Target, an ImmA/IrrE family metallo-endopeptidase from Cyanophyceae: MEWQAQYFASCLLMPKHILEEKRYKYDLTNWKDLYKMKDEFGVTISNLVHRLKSLNWIVHDPNSKQIYLGEAVPSRKKE

Starting antibody Fv, numbered sequentially along each chain: VH: QVQLKQSGPGLVAPSQSLSITCTVSGFSLTRARISWVRQPPGKGLEWLGVIYGGGSPDYNSALKSRLTISKDNSKSQVFLKMNSLQSEDTARYYCASTGYYNDKEMYWGQGTSVTVSA VL: DVLMTQSPLSLPVSLGDQASISCRSSQSSDEDDDLNYVEWYLQKPGQSPKLLIYKNSFLASGVPNRFSGSGSGTDFTLKISRVEAEDLGVYYCFQHGEDTDTFGGGTKLEIK

Predicted structure:
Amino acid sequence: MEWQAQYFASCLLMPKHILEEKRYKYDLTNWKDLYKMKDEFGVTISNLVHRLKSLNWIVHDPNSKQIYLGEAVPSRKKE
Amino acid sequence: QVQLKQSGPGLVAPSQSLSITCTVSGFSLTRARISWVRQPPGKGLEWLGVIYGGGSPDYNSALKSRLTISKDNSKSQVFLKMNSLQSEDTARYYCASTGYYNDKEMYWGQGTSVTVSA
Amino acid sequence: DVLMTQSPLSLPVSLGDQASISCRSSQSSDEDDDLNYVEWYLQKPGQSPKLLIYKNSFLASGVPNRFSGSGSGTDFTLKISRVEAEDLGVYYCFQHGEDTDTFGGGTKLEIK
């Protein structure tokens, strides 16, 4: 129940379609870009990282500075 | 095993540009963060910038207008370019990378000694 | 920009002494700690820096356990429980910032 409530709140605060619009602008392997993104949503960096991991857009080991792009990450192509 | 090998000129005239190449072996640049650090003689370490696996760079704000960090993933090369060099840019320049799987290991290039003189 | 204020600048010791080096960050720390990292480096004369501590308190590969890192928020400390000759050199703290990553000014650990 707790994880479902946290997941639901995360989806409301960071809707996937808005994340997709921001993906064009930001390099998701770059922490500074992630900090800009989290400010635009008004969430913590941990909230954003957890959201992106749950979407399989990034892979990140919490004991590492490294971020890899996940299998589900959208292209950065312009429309 | 991971190696970072640096190449570039050691002597640069004032107002000219510096170009250093860091060639990486032992892992893919798409999975690595490569940082640039310099150290003036007898002074401390100064972070210059970083390029992320996804290809975007970040820079030291005081130097940002003169720096470009880029890479060629297919050649496993990372490039540092710095414009408008002055005597205070005399330093040993390093590239460095965190280990492939975690932050427990860190690898440094041998360093490039750069002297800016008239 | 993040400023890392490191103290002392010079730390004379006898072998076997305990040593303590402090680093203070100007960065606001109301973010989650998982993504705010302080690292500690040792540089011996004529050598590249070597990572000692990552993520505030974890030992890097091959670093002996007489080294320890601690701290949170804006205040961070590196301790050496018993200084050995191989520990002499200049110590730097380092922090990732929102805009710029920053080294501290350095602390020279030397024999009195």

All structures and binding outcomes described here were computed, and none was measured.

## Variant 1

Heavy-chain Y52E and D58L, applied to the starting design, were predicted to be strongly deleterious. Heavy-chain Tyr52 had rested against target Thr29 and Asn30, and heavy-chain Asp58 against target Lys32. The variant could not be placed reliably, so its contacts were unknown, but losing either the aromatic ring or the polar partner for the lysine may have mattered.

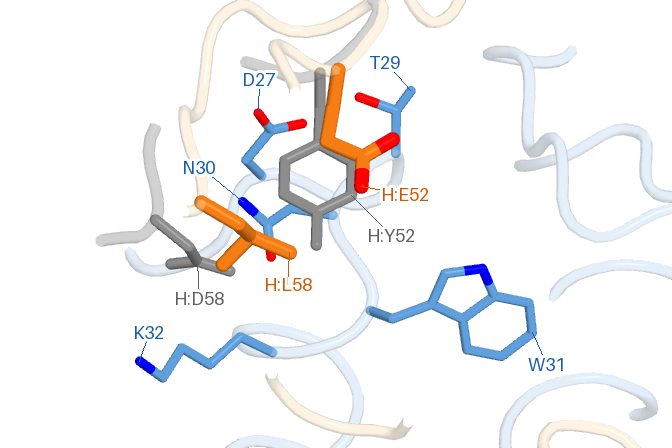
Heavy-chain Y52E and D58L near target Thr29, Asn30 and Lys32, with old side chains in gray, new ones in orange and target residues in blue. Each close-up shows one of several predicted models, with close polar atoms joined by dashes; some don't hold up in repeat predictions, and the text doesn't count them.

## Variant 2

Heavy-chain S56L with light-chain D101S gave a poorer predicted binder. The hydroxyl of heavy-chain Ser56 had hydrogen-bonded to target Asp27 and Asn30. Leucine kept the backbone bond and packing with Asp27 but could not replace those side-chain bonds, and the pose shifted. This was the likelier cause, since light-chain position 101 had no consistent target contact before or after.

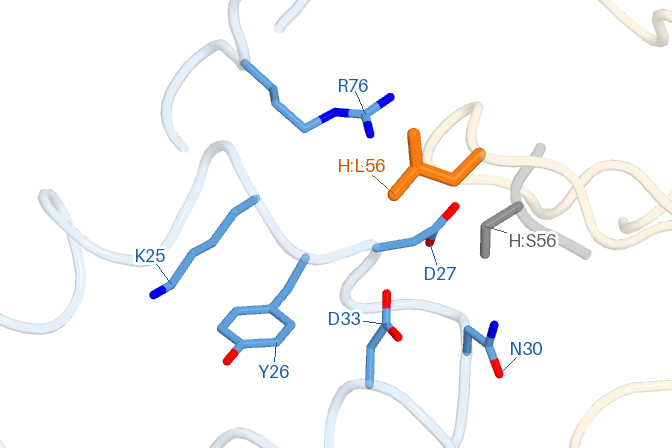
Heavy-chain S56L near target Asp27 and Asn30.

## Variant 3

For heavy-chain S56N and light-chain D101E, the predicted effect was strongly negative. No dependable binding pose emerged. Asparagine can form hydrogen bonds, so polarity alone may not be enough beside target Asp27 and Asn30, although the light-chain mutation could also have contributed.

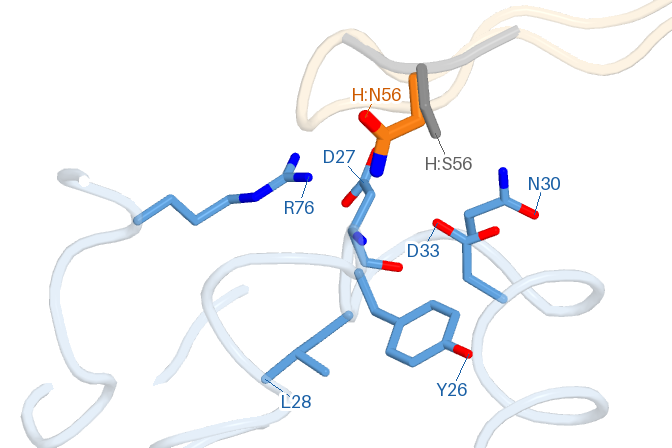
Heavy-chain S56N, overlaid on the earlier design's pose, near target Asp27 and Asn30.

## Variant 4

Heavy-chain G54V and G55S, with light-chain Y54L, were expected to reduce affinity greatly. The backbone of heavy-chain Gly54 had hydrogen-bonded to target Thr29, and heavy-chain Gly55 had grazed target Asp27, while light-chain Tyr54 had no lasting contact. The new complex was too uncertain to interpret. Glycine permits backbone shapes that other residues resist, and CDR-H2 may have depended on them.

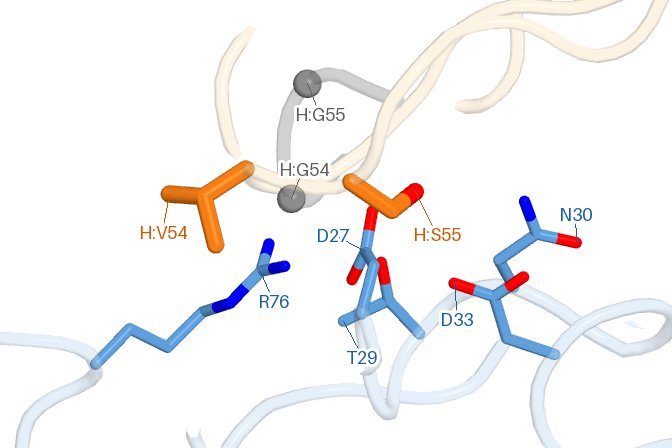
Heavy-chain G54V and G55S, overlaid on the earlier design's pose, near target Asp27 and Thr29.

## Variant 5

The pair of heavy-chain mutations R33Y and G53H was predicted to be deleterious. The tyrosine lay against target Gln66 as the arginine had. The histidine packed against target Thr29 and Tyr68 and hydrogen-bonded to the backbone of Ile67. However, heavy-chain Arg31 and Tyr100 lost their contacts with target Tyr68, and heavy-chain Asp103 lost its bond to target Ser64. The added bulk may have disturbed more useful contacts than it created.

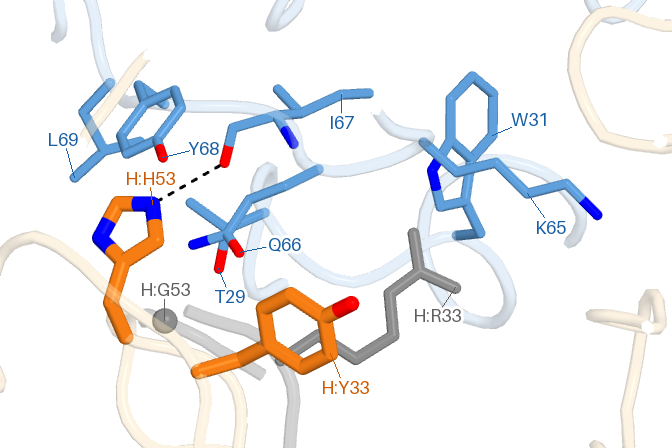
Heavy-chain R33Y and G53H near target Thr29, Gln66, Ile67 and Tyr68.

## Variant 6

Heavy-chain Y101L with light-chain E31F was predicted to be beneficial, and this variant replaced the starting sequence as the working design. Neither original residue had engaged the target consistently. Heavy-chain Leu101 packed against target Tyr68 and made a backbone hydrogen bond to target Gln66, although heavy-chain Tyr100 lost its backbone bond to Tyr68. Light-chain Phe31 settled against target Trp31 and Tyr35. Both mutations put nonpolar side chains on aromatic target surfaces, a plausible source of the gain, but neither was tested alone.

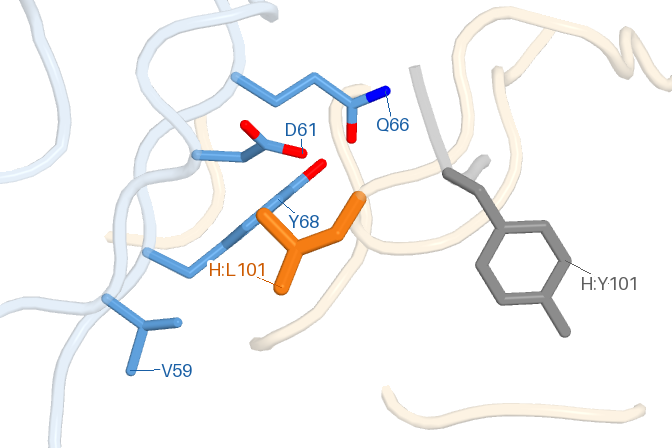
Heavy-chain Y101L near target Asp61, Gln66 and Tyr68.

## Variant 7

Adding heavy-chain T30I and light-chain N36Y had a negative predicted effect. Heavy-chain Thr30 had only brushed target Tyr68, and isoleucine lost that touch. Light-chain position 36 made no regular contact with either side chain. The contacts did not readily explain the result.

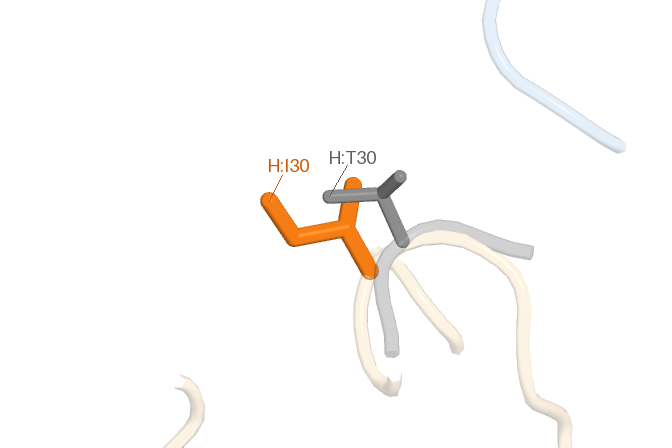
Heavy-chain T30I, with no target residue close enough to be drawn.

## Variant 8

Heavy-chain D58N, T98D and N102G were together expected to enhance affinity greatly, and all three entered the working design. Heavy-chain Asp58 had formed a salt bridge with target Lys32. Asparagine gave up the charge but stayed against the lysine and added a hydrogen bond to target Asn30. Heavy-chain Asp98 packed against target Gln66, which threonine had scarcely reached, while heavy-chain Gly102 lost the backbone bond that asparagine had made to Gln66.

Nearby, heavy-chain Tyr52 gained packing with target Trp31, and heavy-chain Leu101 with target Asp61, though hydrogen bonds to target Ser64 and Lys65 were lost elsewhere. The glycine may have let CDR-H3 settle more closely, but the gain could not be assigned to any one mutation.

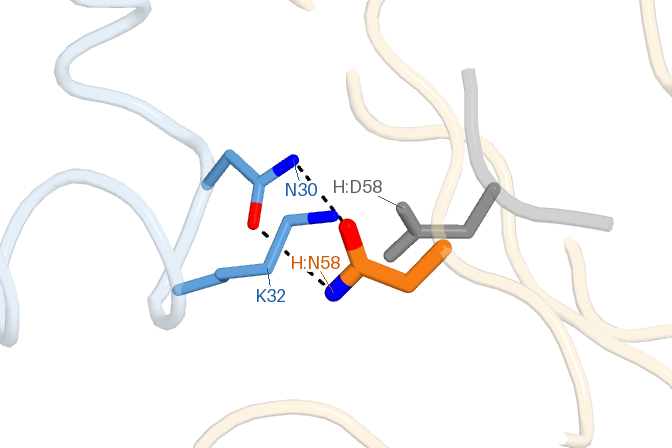
Heavy-chain D58N near target Asn30 and Lys32.

## Variant 9

Light-chain D34I, Y37F and F58Y were predicted to be neutral and were not kept. Light-chain position 34 exchanged a hydrogen bond to target Ser46 for packing against target Trp31 and Ile45. Light-chain Phe37 retained little of the tyrosine's contact with target Lys65, and light-chain position 58 still only skimmed target Asn63. The new hydrophobic packing may have offset the losses.

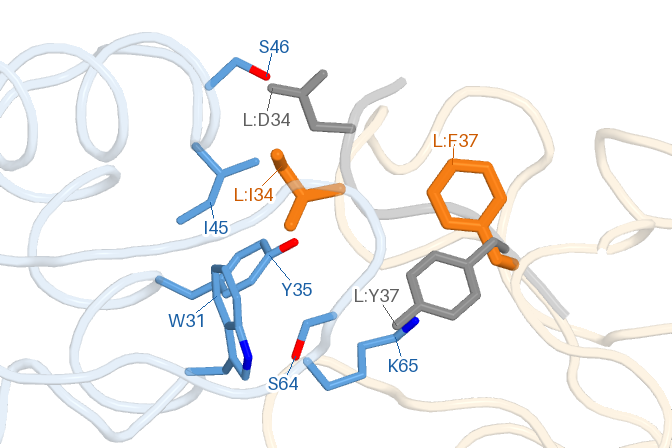
Light-chain D34I and Y37F near target Trp31, Ile45, Ser46 and Lys65.

## Variant 10

Heavy-chain Y52N and G99E, with light-chain Y54F, produced a much poorer predicted binder. The ring of heavy-chain Tyr52 had spanned target Thr29, Asn30 and Trp31, whereas asparagine hydrogen-bonded only to Thr29. Heavy-chain Glu99 bonded to target Ser64 and the Lys65 backbone, replacing the glycine's backbone bond to Gln66. Light-chain position 54 lost a faint contact with target Asn63. The pose moved, and heavy-chain Gly54 and Ser56 lost their backbone bonds to the target, suggesting that the new polar contacts could not compensate for a loosened CDR-H2.

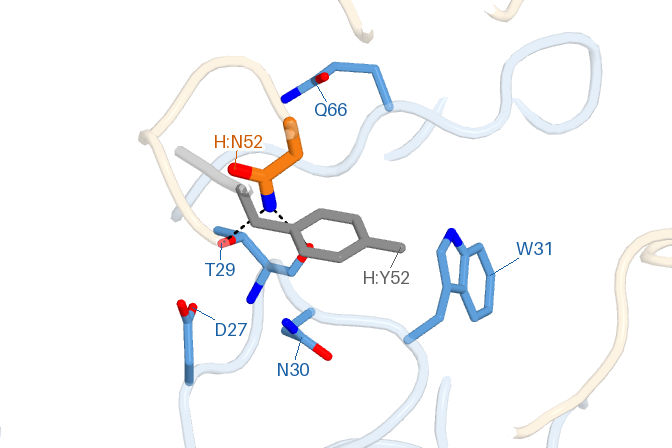
Heavy-chain Y52N near target Thr29, Asn30 and Trp31.

## Variant 11

The predicted effect of heavy-chain D98R, Y100N and L101G was strongly negative. Heavy-chain Leu101 had packed against target Asp61, Gln66 and Tyr68, and glycine left only a marginal contact with Gln66. Heavy-chain Arg98 also had little contact with that glutamine. Heavy-chain Asn100 took over the backbone bond to target Tyr68, so lost side-chain packing was a plausible cause, perhaps along with the charge reversal.

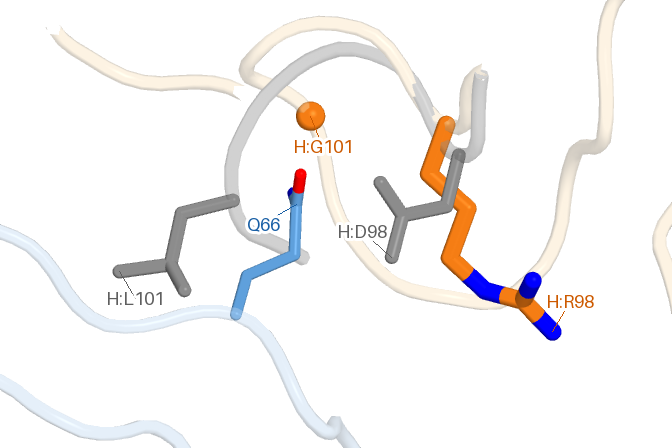
Heavy-chain L101G and D98R near target Gln66, with the old binder overlaid on the new pose.

## Variant 12

Light-chain D34E, L35M and Y37G were expected to reduce affinity. Light-chain Glu34 traded the bond to target Ser46 for one to His60 and packed against Trp31 and Ile45. Light-chain Met35 kept contact with target Trp31 but met Tyr35 in place of Ile45. Glycine removed the ring that had lain along target Lys65. The pose shifted, and heavy-chain contacts with target Trp31 and Gln66 disappeared. These losses apparently outweighed new light-chain bonds to target Lys32.

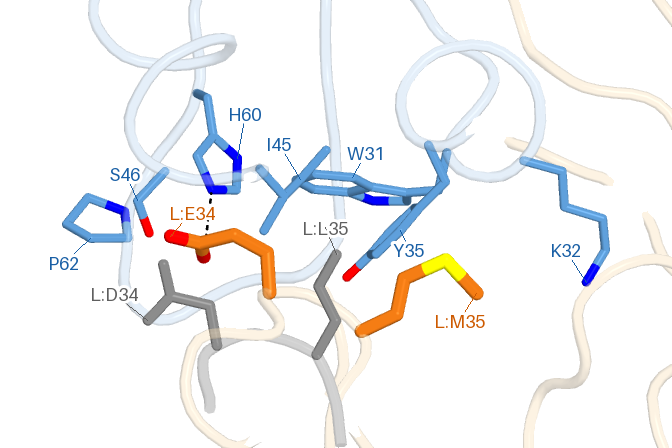
Light-chain L35M and D34E near target Trp31, Tyr35, Ile45 and His60, with the old binder overlaid on the new pose.

## Variant 13

With heavy-chain Y52Q, Y100E and L101P, the antibody was a poorer predicted binder than the working design. Heavy-chain Gln52 kept contact with target Thr29 and Asn30 but lost Trp31, and heavy-chain position 100 remained peripheral. Heavy-chain Pro101 still met target Tyr68 but lost the packing with Asp61 and Gln66. The backbone bond to Tyr68 also disappeared, possibly because proline has no amide hydrogen. Reduced contact on either loop could have been responsible.

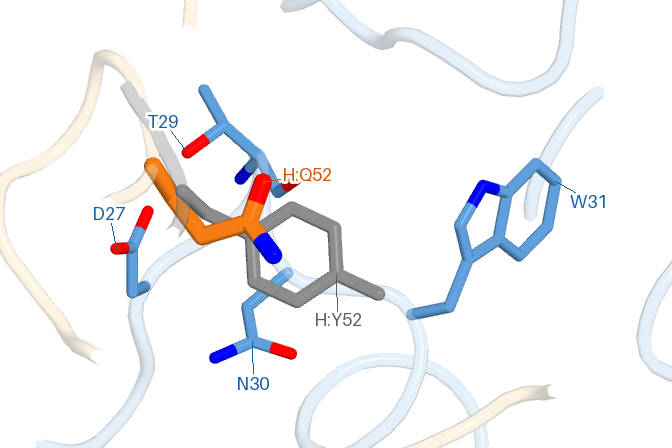
Heavy-chain Y52Q near target Thr29, Asn30 and Trp31.

## Variant 14

Heavy-chain Y52Q, this time with light-chain H96D, was predicted to be deleterious. In a shifted pose, heavy-chain Gln52 packed only against target Asn30. Light-chain Asp96 stayed against target Lys65 and added a bond to its backbone, but heavy-chain Asp98 came close to the like charge of target Asp61. Every replacement of heavy-chain Tyr52 had accompanied a predicted loss, which suggested that the ring mattered, although it was never mutated alone.

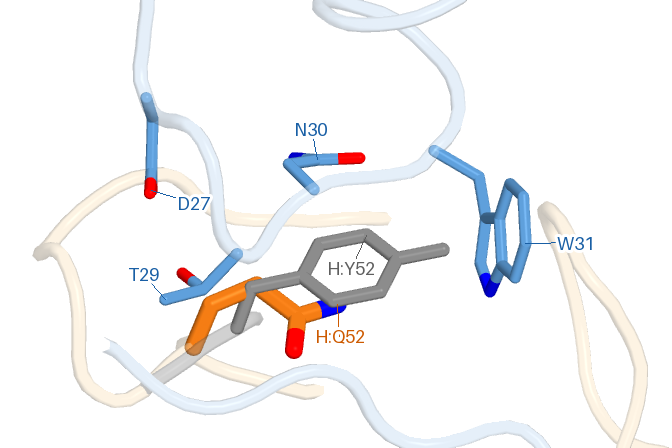
Heavy-chain Y52Q with target Asp27, Thr29, Asn30 and Trp31.

## Variant 15

Heavy-chain R33L and G54R had a strongly negative predicted effect. Heavy-chain position 33 moved its contact from target Lys65 to Gln66. Heavy-chain Arg54 packed against target Thr29 and Leu69 but lacked the glycine's backbone bond to Thr29. The pose changed, breaking the backbone bond from heavy-chain Ser56 to target Asp27 and the bond from heavy-chain Asn58 to target Asn30. As in variant 4, a side chain in place of this glycine may have disrupted the fit of CDR-H2.

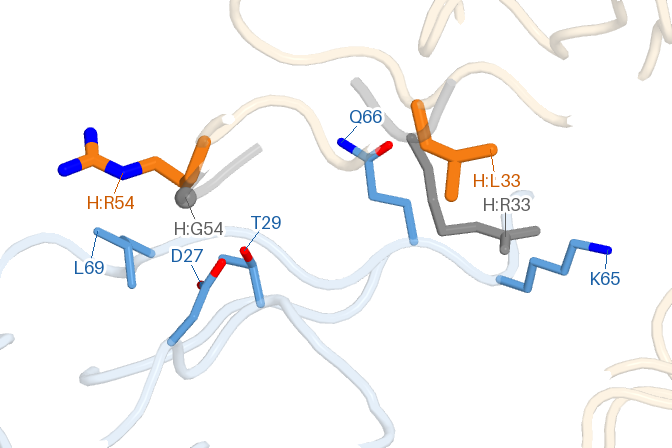
Heavy-chain G54R and R33L near target Thr29, Lys65, Gln66 and Leu69.

## Final design

Variant 8 was the best design overall and a far better predicted binder than the start, with a confidently modelled interface. It carried heavy-chain D58N, T98D, Y101L and N102G, and light-chain E31F.

Final sequence: VH: QVQLKQSGPGLVAPSQSLSITCTVSGFSLTRARISWVRQPPGKGLEWLGVIYGGGSPNYNSALKSRLTISKDNSKSQVFLKMNSLQSEDTARYYCASDGYLGDKEMYWGQGTSVTVSA VL: DVLMTQSPLSLPVSLGDQASISCRSSQSSDFDDDLNYVEWYLQKPGQSPKLLIYKNSFLASGVPNRFSGSGSGTDFTLKISRVEAEDLGVYYCFQHGEDTDTFGGGTKLEIK

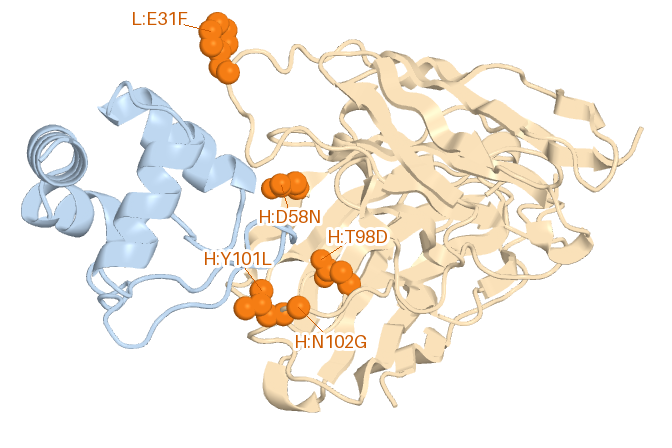
The whole final complex, with the target in pale blue, the binder in pale orange and side chains that differ from the start as orange spheres.

## What the predictions favored

Against target Asp27 to Lys32, the predictions favored a closely fitting heavy-chain CDR-H2. It had an aromatic ring at position 52, glycines at 54 and 55 making backbone hydrogen bonds, a small hydroxyl side chain at 56 and a neutral amide at 58. Light-chain Asp99 supplied a salt bridge to target Lys32.

Against the target loop from Asp61 to Tyr68, they favored an aliphatic side chain such as leucine at heavy-chain position 101, accompanied by heavy-chain Asp98, Gly99 and Gly102. Heavy-chain Arg31 lay against target Tyr68, and light-chain Lys55 bonded to target Pro62 and Asn63. Heavy-chain Arg33 joined light-chain Tyr37 and His96 around target Lys65.

Target Trp31 and Ile45 were met by nonpolar light-chain Leu35, beside a hydrogen bond from light-chain Asp34 to target Ser46. Light-chain Phe31 was retained but was not among the final contacts, so its contribution remained uncertain.

The predictions argued against polar replacements for heavy-chain Tyr52, larger residues at heavy-chain 54 or 56, glycine or proline at heavy-chain 101, and removing the ring at light-chain 37. New contacts did not appear to make up for broken CDR-H2 hydrogen bonds. All of these preferences were inferred from mutations made in combination.